# A nanobody against a bacterial SH3 domain-containing protein

The target, an SH3 domain-containing protein from Pseudomonadota: MSAIIKSFLAKYKLTNLAAALVWVVLPLTAQADSGHQAQTNKDAIVRSCPNRLCPVVQTLPKGIKFSWVLAKNGFVNIADSTLWVATTDIK

The starting nanobody: QVQLQESGGGLVQPGGSLRLSCAASGSSLKIIENGWYRQAPGKQREQVATIFMNGYPKYADSVKGRFTISRDNAKNTVYLQMNSLKPEDTAVYYCNAIYFTSGSGVEQSWGQGTQVTVSS

Predicted complex (target, then binder):
């Protein structure tokens, strides 16, 4: 679990760079965390499943912080729940 | 923090019914989602039913048509009505809540669990 999470964090950091000009593969074995931290970068649509056609169940304002572990179809699962938000809506 | 307490579990015969309750308490109850999950011995915990703040429910395929999730906002209590119970429904049932924190975050709390046993 931790190794997959650490690898995903490094990859995710690279994809979240605004300029996308620098690919930084950090050798940093950060303190073991059980998941990723994200923050909404806009008012974010939250859906009941990881698909753009799934029902909208909530909207999160910009700036909401949450943890996630699971990702599917370009969505992340909020706080190990049944709530999904597009990766384009978070940083 | 939100604290959760399940109740209503017990021993029931196949075909019987039970109603589980999950009471929420705490200093700030801005709940986004409530859920019921279950874990049988030797198995991973699985989603059973969830209810979003807008009232939309979601069910696992194995319980559709038999279980109903509902919420009483005045009591901050979520219910799971379980009908037509089968031996394979035997598990510890946990409730959870996903909620806004005072620090502009979203967090999760779990209850301690209540045992449901379906046996003749």
């Amino acid at each position: 679990m931790s190794a997959i999470i650490k690898s995903f964090l490094a990859k995710y950091k690279l994809t979240n760079l605004a300029a996308a000009l620098v690919w930084v593969v950090l050798p940093l074995t950060a303190q073991a965390d059980s998941g990723h931290q994200a923050q909404t970068n806009k008012d974010a649509i939250v859906r009941s499943c990881p698909n753009r056609l799934c029902p909208v169940v909530q909207t999160l304002p910009k700036g909401i912080k949450f943890s996630w572990v699971l990702a599917k179809n370009g969505f992340v699962n909020i706080a190990d729940s049944t709530l999904w938000v597009a990766t384009t809506d978070i940083k | 923090q939100v604290q959760l307490q399940e109740s209503g579990g017990g021993l029931v015969q196949p075909g019987g019914s039970l109603r589980l309750s999950c009471a929420a308490s705490g200093s700030s109850l801005k709940i986004i989602e409530n859920g019921w999950y279950r874990q049988a011995p030797g198995k991973q915990r699985e989603q059973v039913a969830t209810i979003f703040m807008n009232g939309y429910p979601k069910y696992a395929d194995s319980v559709k048509g038999r279980f109903t999730i509902s919420r009483d906002n005045a009591k901050n209590t979520v219910y799971l009505q379980m009908n037509s119970l089968k031996p394979e429904d035997t598990a510890v049932y946990y409730c959870n809540a996903i909620y806004f924190t005072s620090g502009s975050g979203v967090e999760q709390s779990w209850g301690q669990g209540t045992q449901v046993t379906v046996s003749s």

The site combined target strand residues, including V57, Q58, L60, I64, K65 and L83, with loops bearing S48, P55 and I78 to T82. Numbering ran sequentially along each chain, without an antibody scheme. All structures and outcomes were computed, not measured. Each step altered the incumbent, the best design so far, and was compared with it.

## The CDR2 face

The first step, Y56→F, changed a CDR2 residue that lay against target P55. The variant was predicted to stick about as well as the incumbent, which stayed. The pose shifted and F56 found no steady partner, suggesting that this contact contributed little.

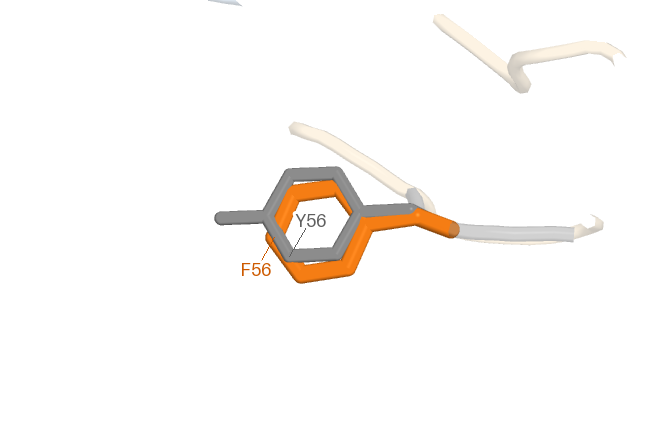
Y56→F, with the old binder overlaid on the new pose, the old side chain gray and the new orange; target residues, blue elsewhere, are too distant to appear. Here and below, any dashes link polar atoms that lie close in one sampled model; the text follows the consensus of the predictions, so the two can differ.

F52→M replaced a CDR2 ring nestled among target S48, V57, T82 and L83. With methionine in place, predicted binding was weaker. No reliable pose emerged; a flexible chain probably filled this space less well than a flat ring.

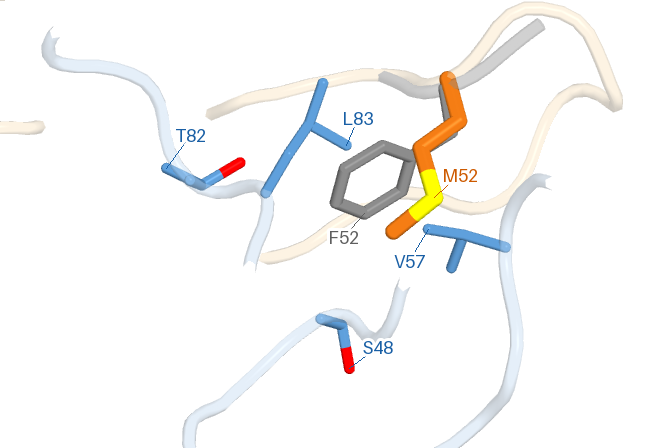
F52→M on the earlier pose, among target S48, V57, T82 and L83.

## CDR3 and its neighbors

I98→Y altered a CDR3 residue resting on target S81. The modeled interaction lost strength. The binder could not be placed with confidence, perhaps because tyrosine crowded the target loop.

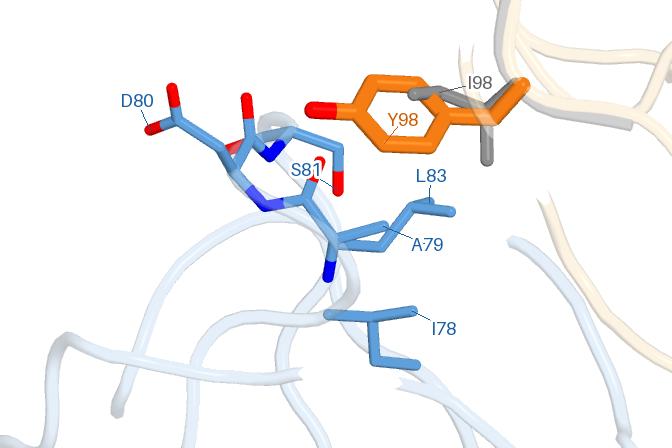
I98→Y on the earlier pose, beside target I78 to S81 and L83.

The next step combined I98→L, F100→H and G105→E in CDR3. I98 had touched target S81, F100 had covered L60 and I64, and G105 had grazed I64 and K65. Modeling suggested that affinity was retained, and the incumbent stayed. L98 added target L83 and E105 leaned on K65, whereas H100 only brushed L60, so gains and losses may have canceled.

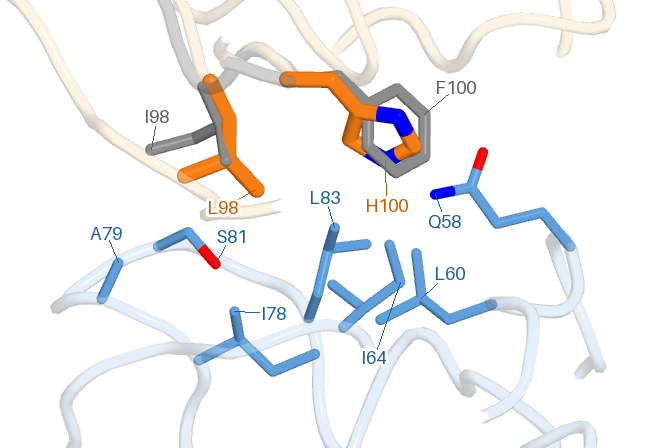
I98→L and F100→H near target L60, I64, S81 and L83.

S104→Y changed a CDR3 residue whose backbone hydrogen-bonded to that of target K65. Carrying it, the binder formed a weaker predicted interaction. The pose was uncertain, and a rigid ring may have fitted poorly beside the target strand.

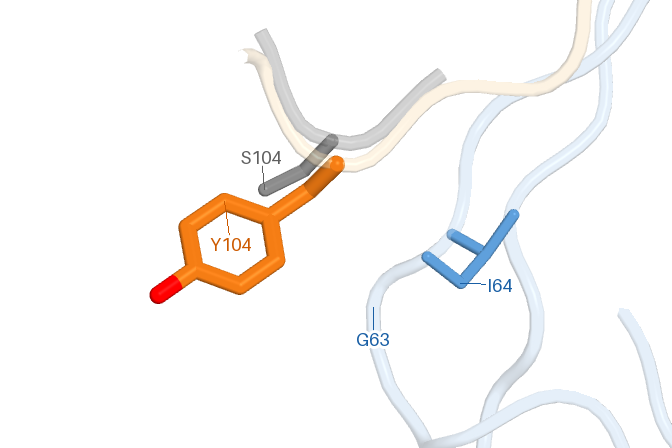
S104→Y beside target G63 and I64.

I32→D, F52→E and G105→N came together. In CDR1, I32 had lain against target Q58 and L83, while F52 met S48, V57, T82 and L83, and G105 skimmed the K65 strand. Predicted binding dropped, with no dependable pose. Burying acids against nonpolar surface was a plausible cost, though no substitution was isolated.

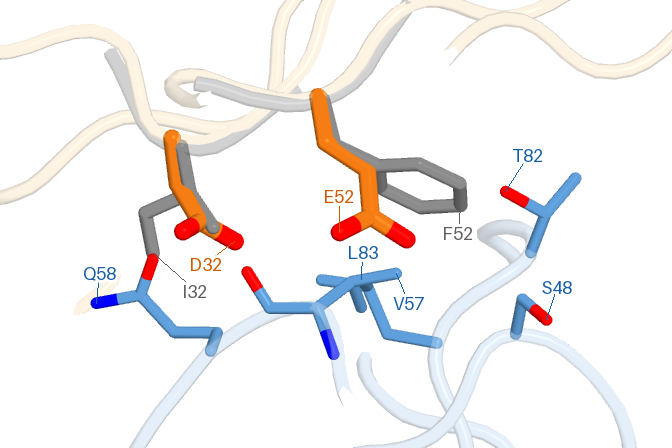
F52→E and I32→D on the earlier pose, near target V57, Q58, T82 and L83.

Y56→W was paired with V106→T. Y56 had touched target P55; V106, in CDR3, had paired backbones with target K65 and rested on I78. The variant was expected to stick worse than the incumbent and had no settled pose. Threonine's polarity beside target I78 or tryptophan's bulk could have been responsible.

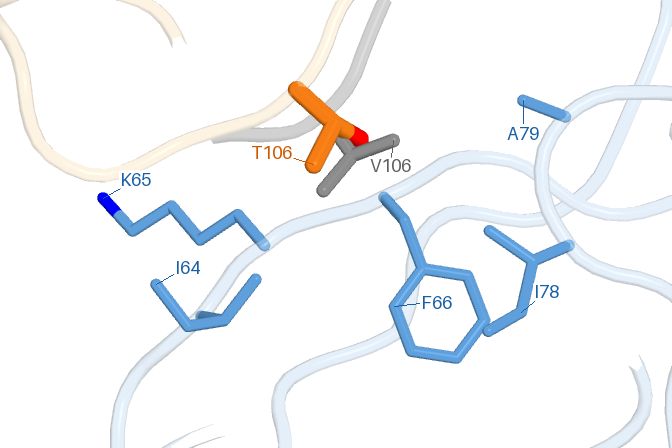
V106→T on the earlier pose, near target K65, F66 and I78.

F100→W enlarged the ring over target L60 and I64. With it in place, predicted binding was about the same, and the incumbent stayed. W100 also reached target P61 and binder V106 met target F66, but binder S104 lost its backbone bond, possibly offsetting the extra contact.

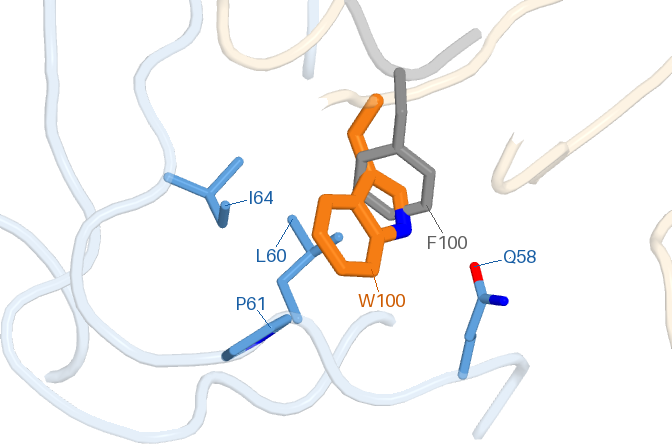
F100→W against target L60, P61 and I64.

## Around target T82

F52→Y added a hydroxyl to the ring among target S48, V57, T82 and L83. The predicted interaction gained greatly in strength, and this variant became the incumbent. Y52 still met target S48, V57 and L83 and now hydrogen-bonded to T82. It apparently preserved the ring's fit while satisfying a polar neighbor.

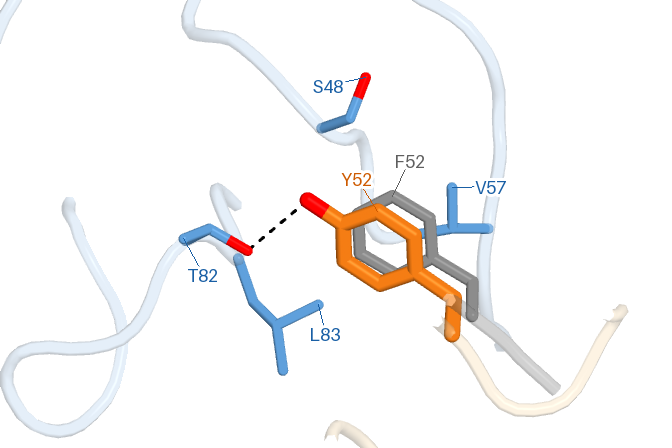
F52→Y among target S48, V57, T82 and L83.

E33→W replaced a CDR1 glutamate that hydrogen-bonded to both the backbone and side chain of target T82 and touched L83. Modeling suggested a large loss of affinity. No credible pose remained, probably because the bulky indole could not reproduce the carboxylate's bonds.

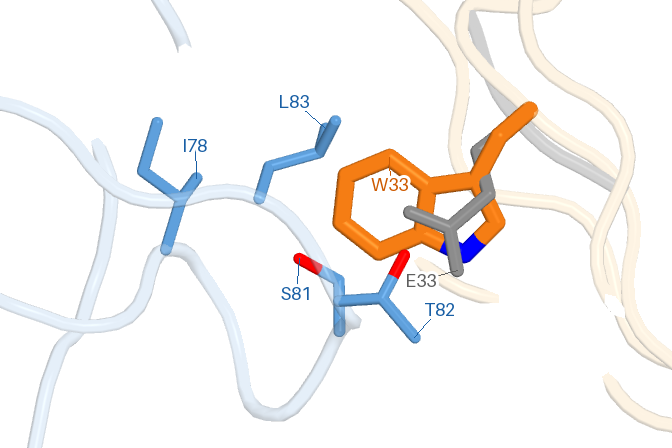
E33→W on the earlier pose, near target S81, T82 and L83.

The following step joined Y52→W, F100→L and S104→L. Y52 had bonded to target T82, F100 had covered L60 and I64, and S104 had paired with the K65 backbone. Carrying all three, the binder formed a far weaker predicted interaction. Yet those contacts survived, and L104 added target I64, so the contacts did not explain the loss.

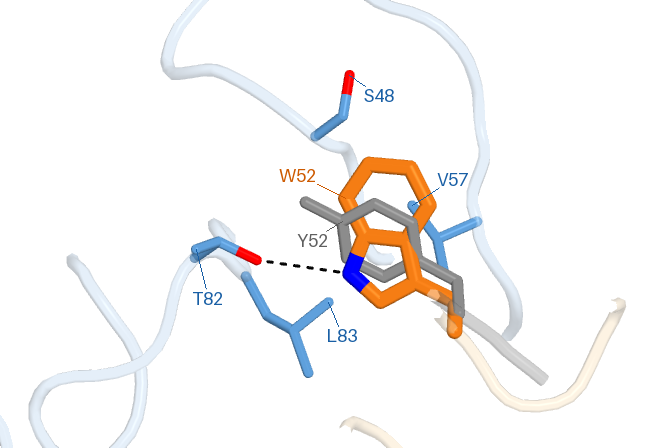
Y52→W among target S48, V57, T82 and L83.

E33→V put a small nonpolar residue in place of the glutamate bonded to target T82. Predicted binding fell sharply. V33 touched only target L83, which binder I32 no longer reached. Since small and large replacements both lost, the missing hydrogen bonds were the likeliest cause.

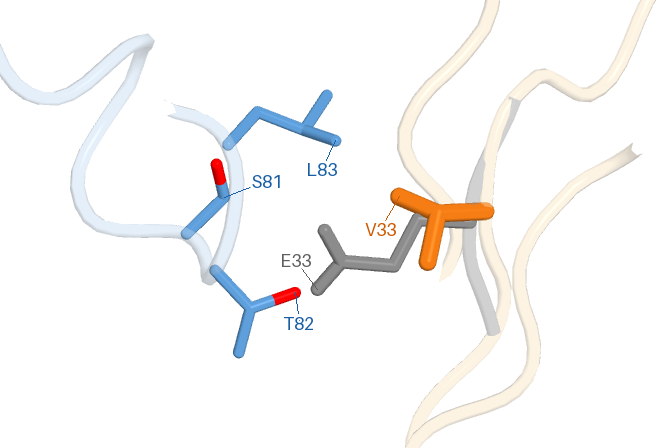
E33→V near target S81, T82 and L83.

E33→K and Y52→N changed both side chains that bonded to target T82. The variant was predicted to stick far worse than the incumbent and lacked a trustworthy pose. Reversing the charge and removing the ring probably dismantled this anchor, although their shares could not be separated.

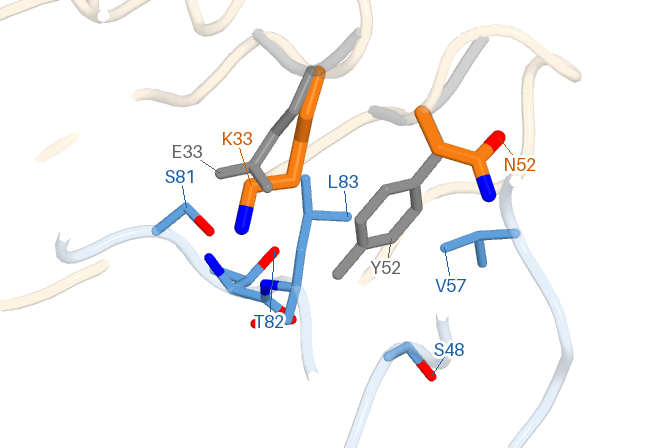
Y52→N and E33→K on the earlier pose, near target S48, V57, T82 and L83.

## Along the target's L60 to F66 stretch

F100→L was next combined with S104→R, replacing the ring on target L60 and I64 and the serine paired with K65. With both in place, predicted binding was far better, giving a new incumbent. L100 only skimmed its partners, while R104 kept the backbone pairing, lay along target I64 and bonded to the K62 backbone. Binder N54 and Y56 also met target V57, and binder V106 met F66. The gain may have reflected this broader seating; neither substitution could be credited alone.

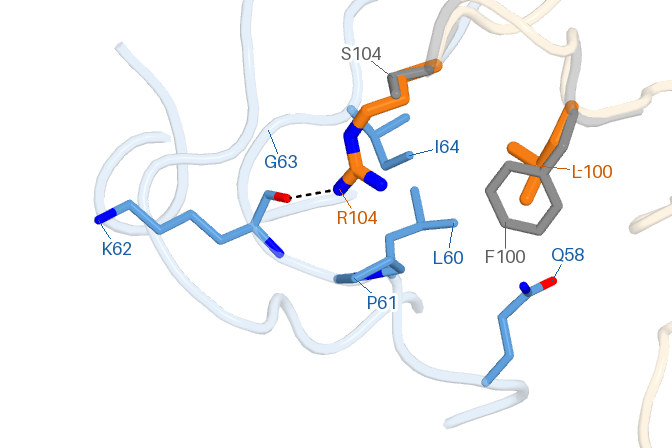
S104→R and F100→L along target L60 to I64.

I32→L reshaped the side chain on target Q58 and L83. The modeled interaction kept its strength, and the incumbent stayed. L32 added target L60 and binder L100 settled onto I64, but the two isomers seemed to serve equally well.

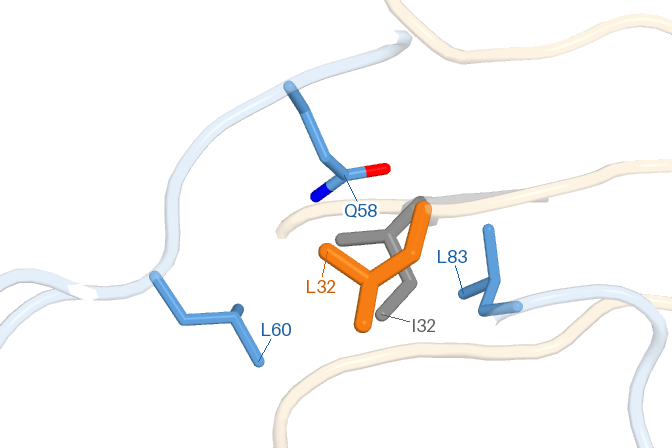
I32→L against target Q58, L60 and L83.

I32→L returned with G105→W and V106→I. I32 had touched target Q58 and L83, G105 had grazed K65, and V106 had paired with K65 while contacting F66, I78 and A79. Modeling suggested a gain in affinity, and all three were carried forward. W105 spread over target Q37, K65 and F66, while I106 kept the backbone bond and met L60, I64, F66 and I78. Because I32→L alone had been neutral, added nonpolar coverage from one or both CDR3 substitutions was the likelier source.

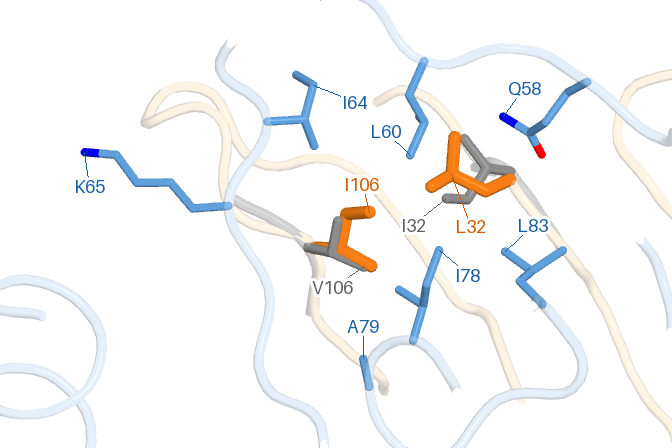
V106→I and I32→L near target Q58, L60, I64, I78 and L83.

L32→F, K58→L and I106→G followed. L32 had rested on target Q58 and L83, binder K58 had bonded to the target S48 backbone, and I106 had filled the patch around F66 and I78. Carrying these, the binder formed a much weaker predicted interaction, with no reliable pose. The lost bond, the emptied patch or crowding by phenylalanine could each have contributed.

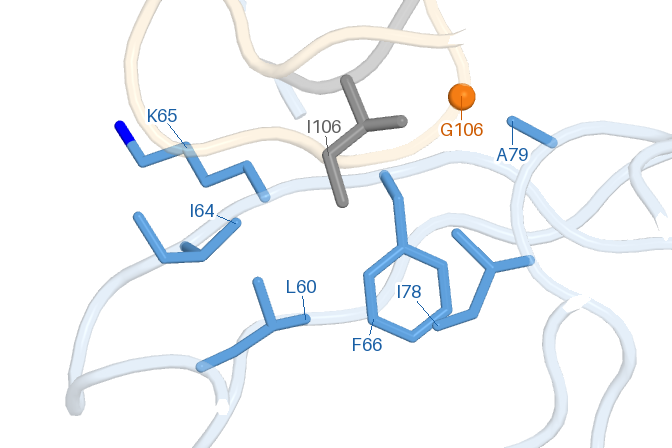
I106→G on the earlier pose, near target L60, I64, F66 and I78.

R104→G removed the side chain that touched target I64 and bonded to the K62 backbone. Predicted binding stayed about level, and the incumbent was kept. G104 still paired with target K65, and the binder's G103 backbone added a bond to it. Here the main chain apparently mattered more than the arginine side chain.

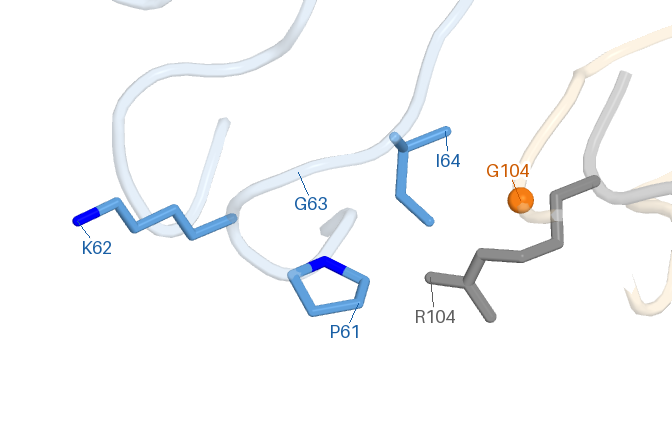
R104→G beside target P61 to I64.

## The whole interface

The best design overall carried I32→L, F52→Y, F100→L, S104→R, G105→W and V106→I. It had a confidently modeled interface and was predicted to bind far better than the starting nanobody.

Its sequence: QVQLQESGGGLVQPGGSLRLSCAASGSSLKILENGWYRQAPGKQREQVATIYMNGYPKYADSVKGRFTISRDNAKNTVYLQMNSLKPEDTAVYYCNAIYLTSGRWIEQSWGQGTQVTVSS

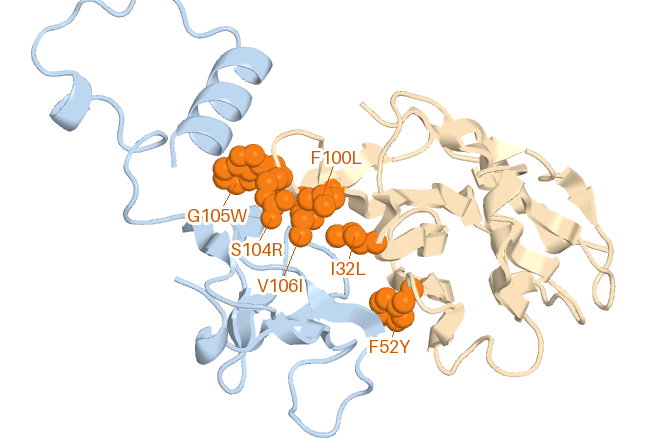
The final complex, with the target pale blue, the binder pale orange and the substituted side chains as orange spheres.

The predictions favored a polar anchor on target T82, supplied by binder E33 and Y52, with the tyrosine ring seated among target S48, V57 and L83. They also favored CDR3 backbone pairing with target K65 through positions 104 and 106. Alongside it, W105 and I106 were favored as a pair, the isoleucine covering target L60, I64, F66 and I78. Binder position 32 accepted isoleucine or leucine, and positions 56, 100 and 104 allowed some variety.

The predictions argued against replacing binder E33, against methionine at 52 and against tyrosine at 98 or 104. Acids at 32 and 52, and threonine or glycine at 106, were disfavored only in combinations. Extra contacts alone did not reliably improve predicted binding.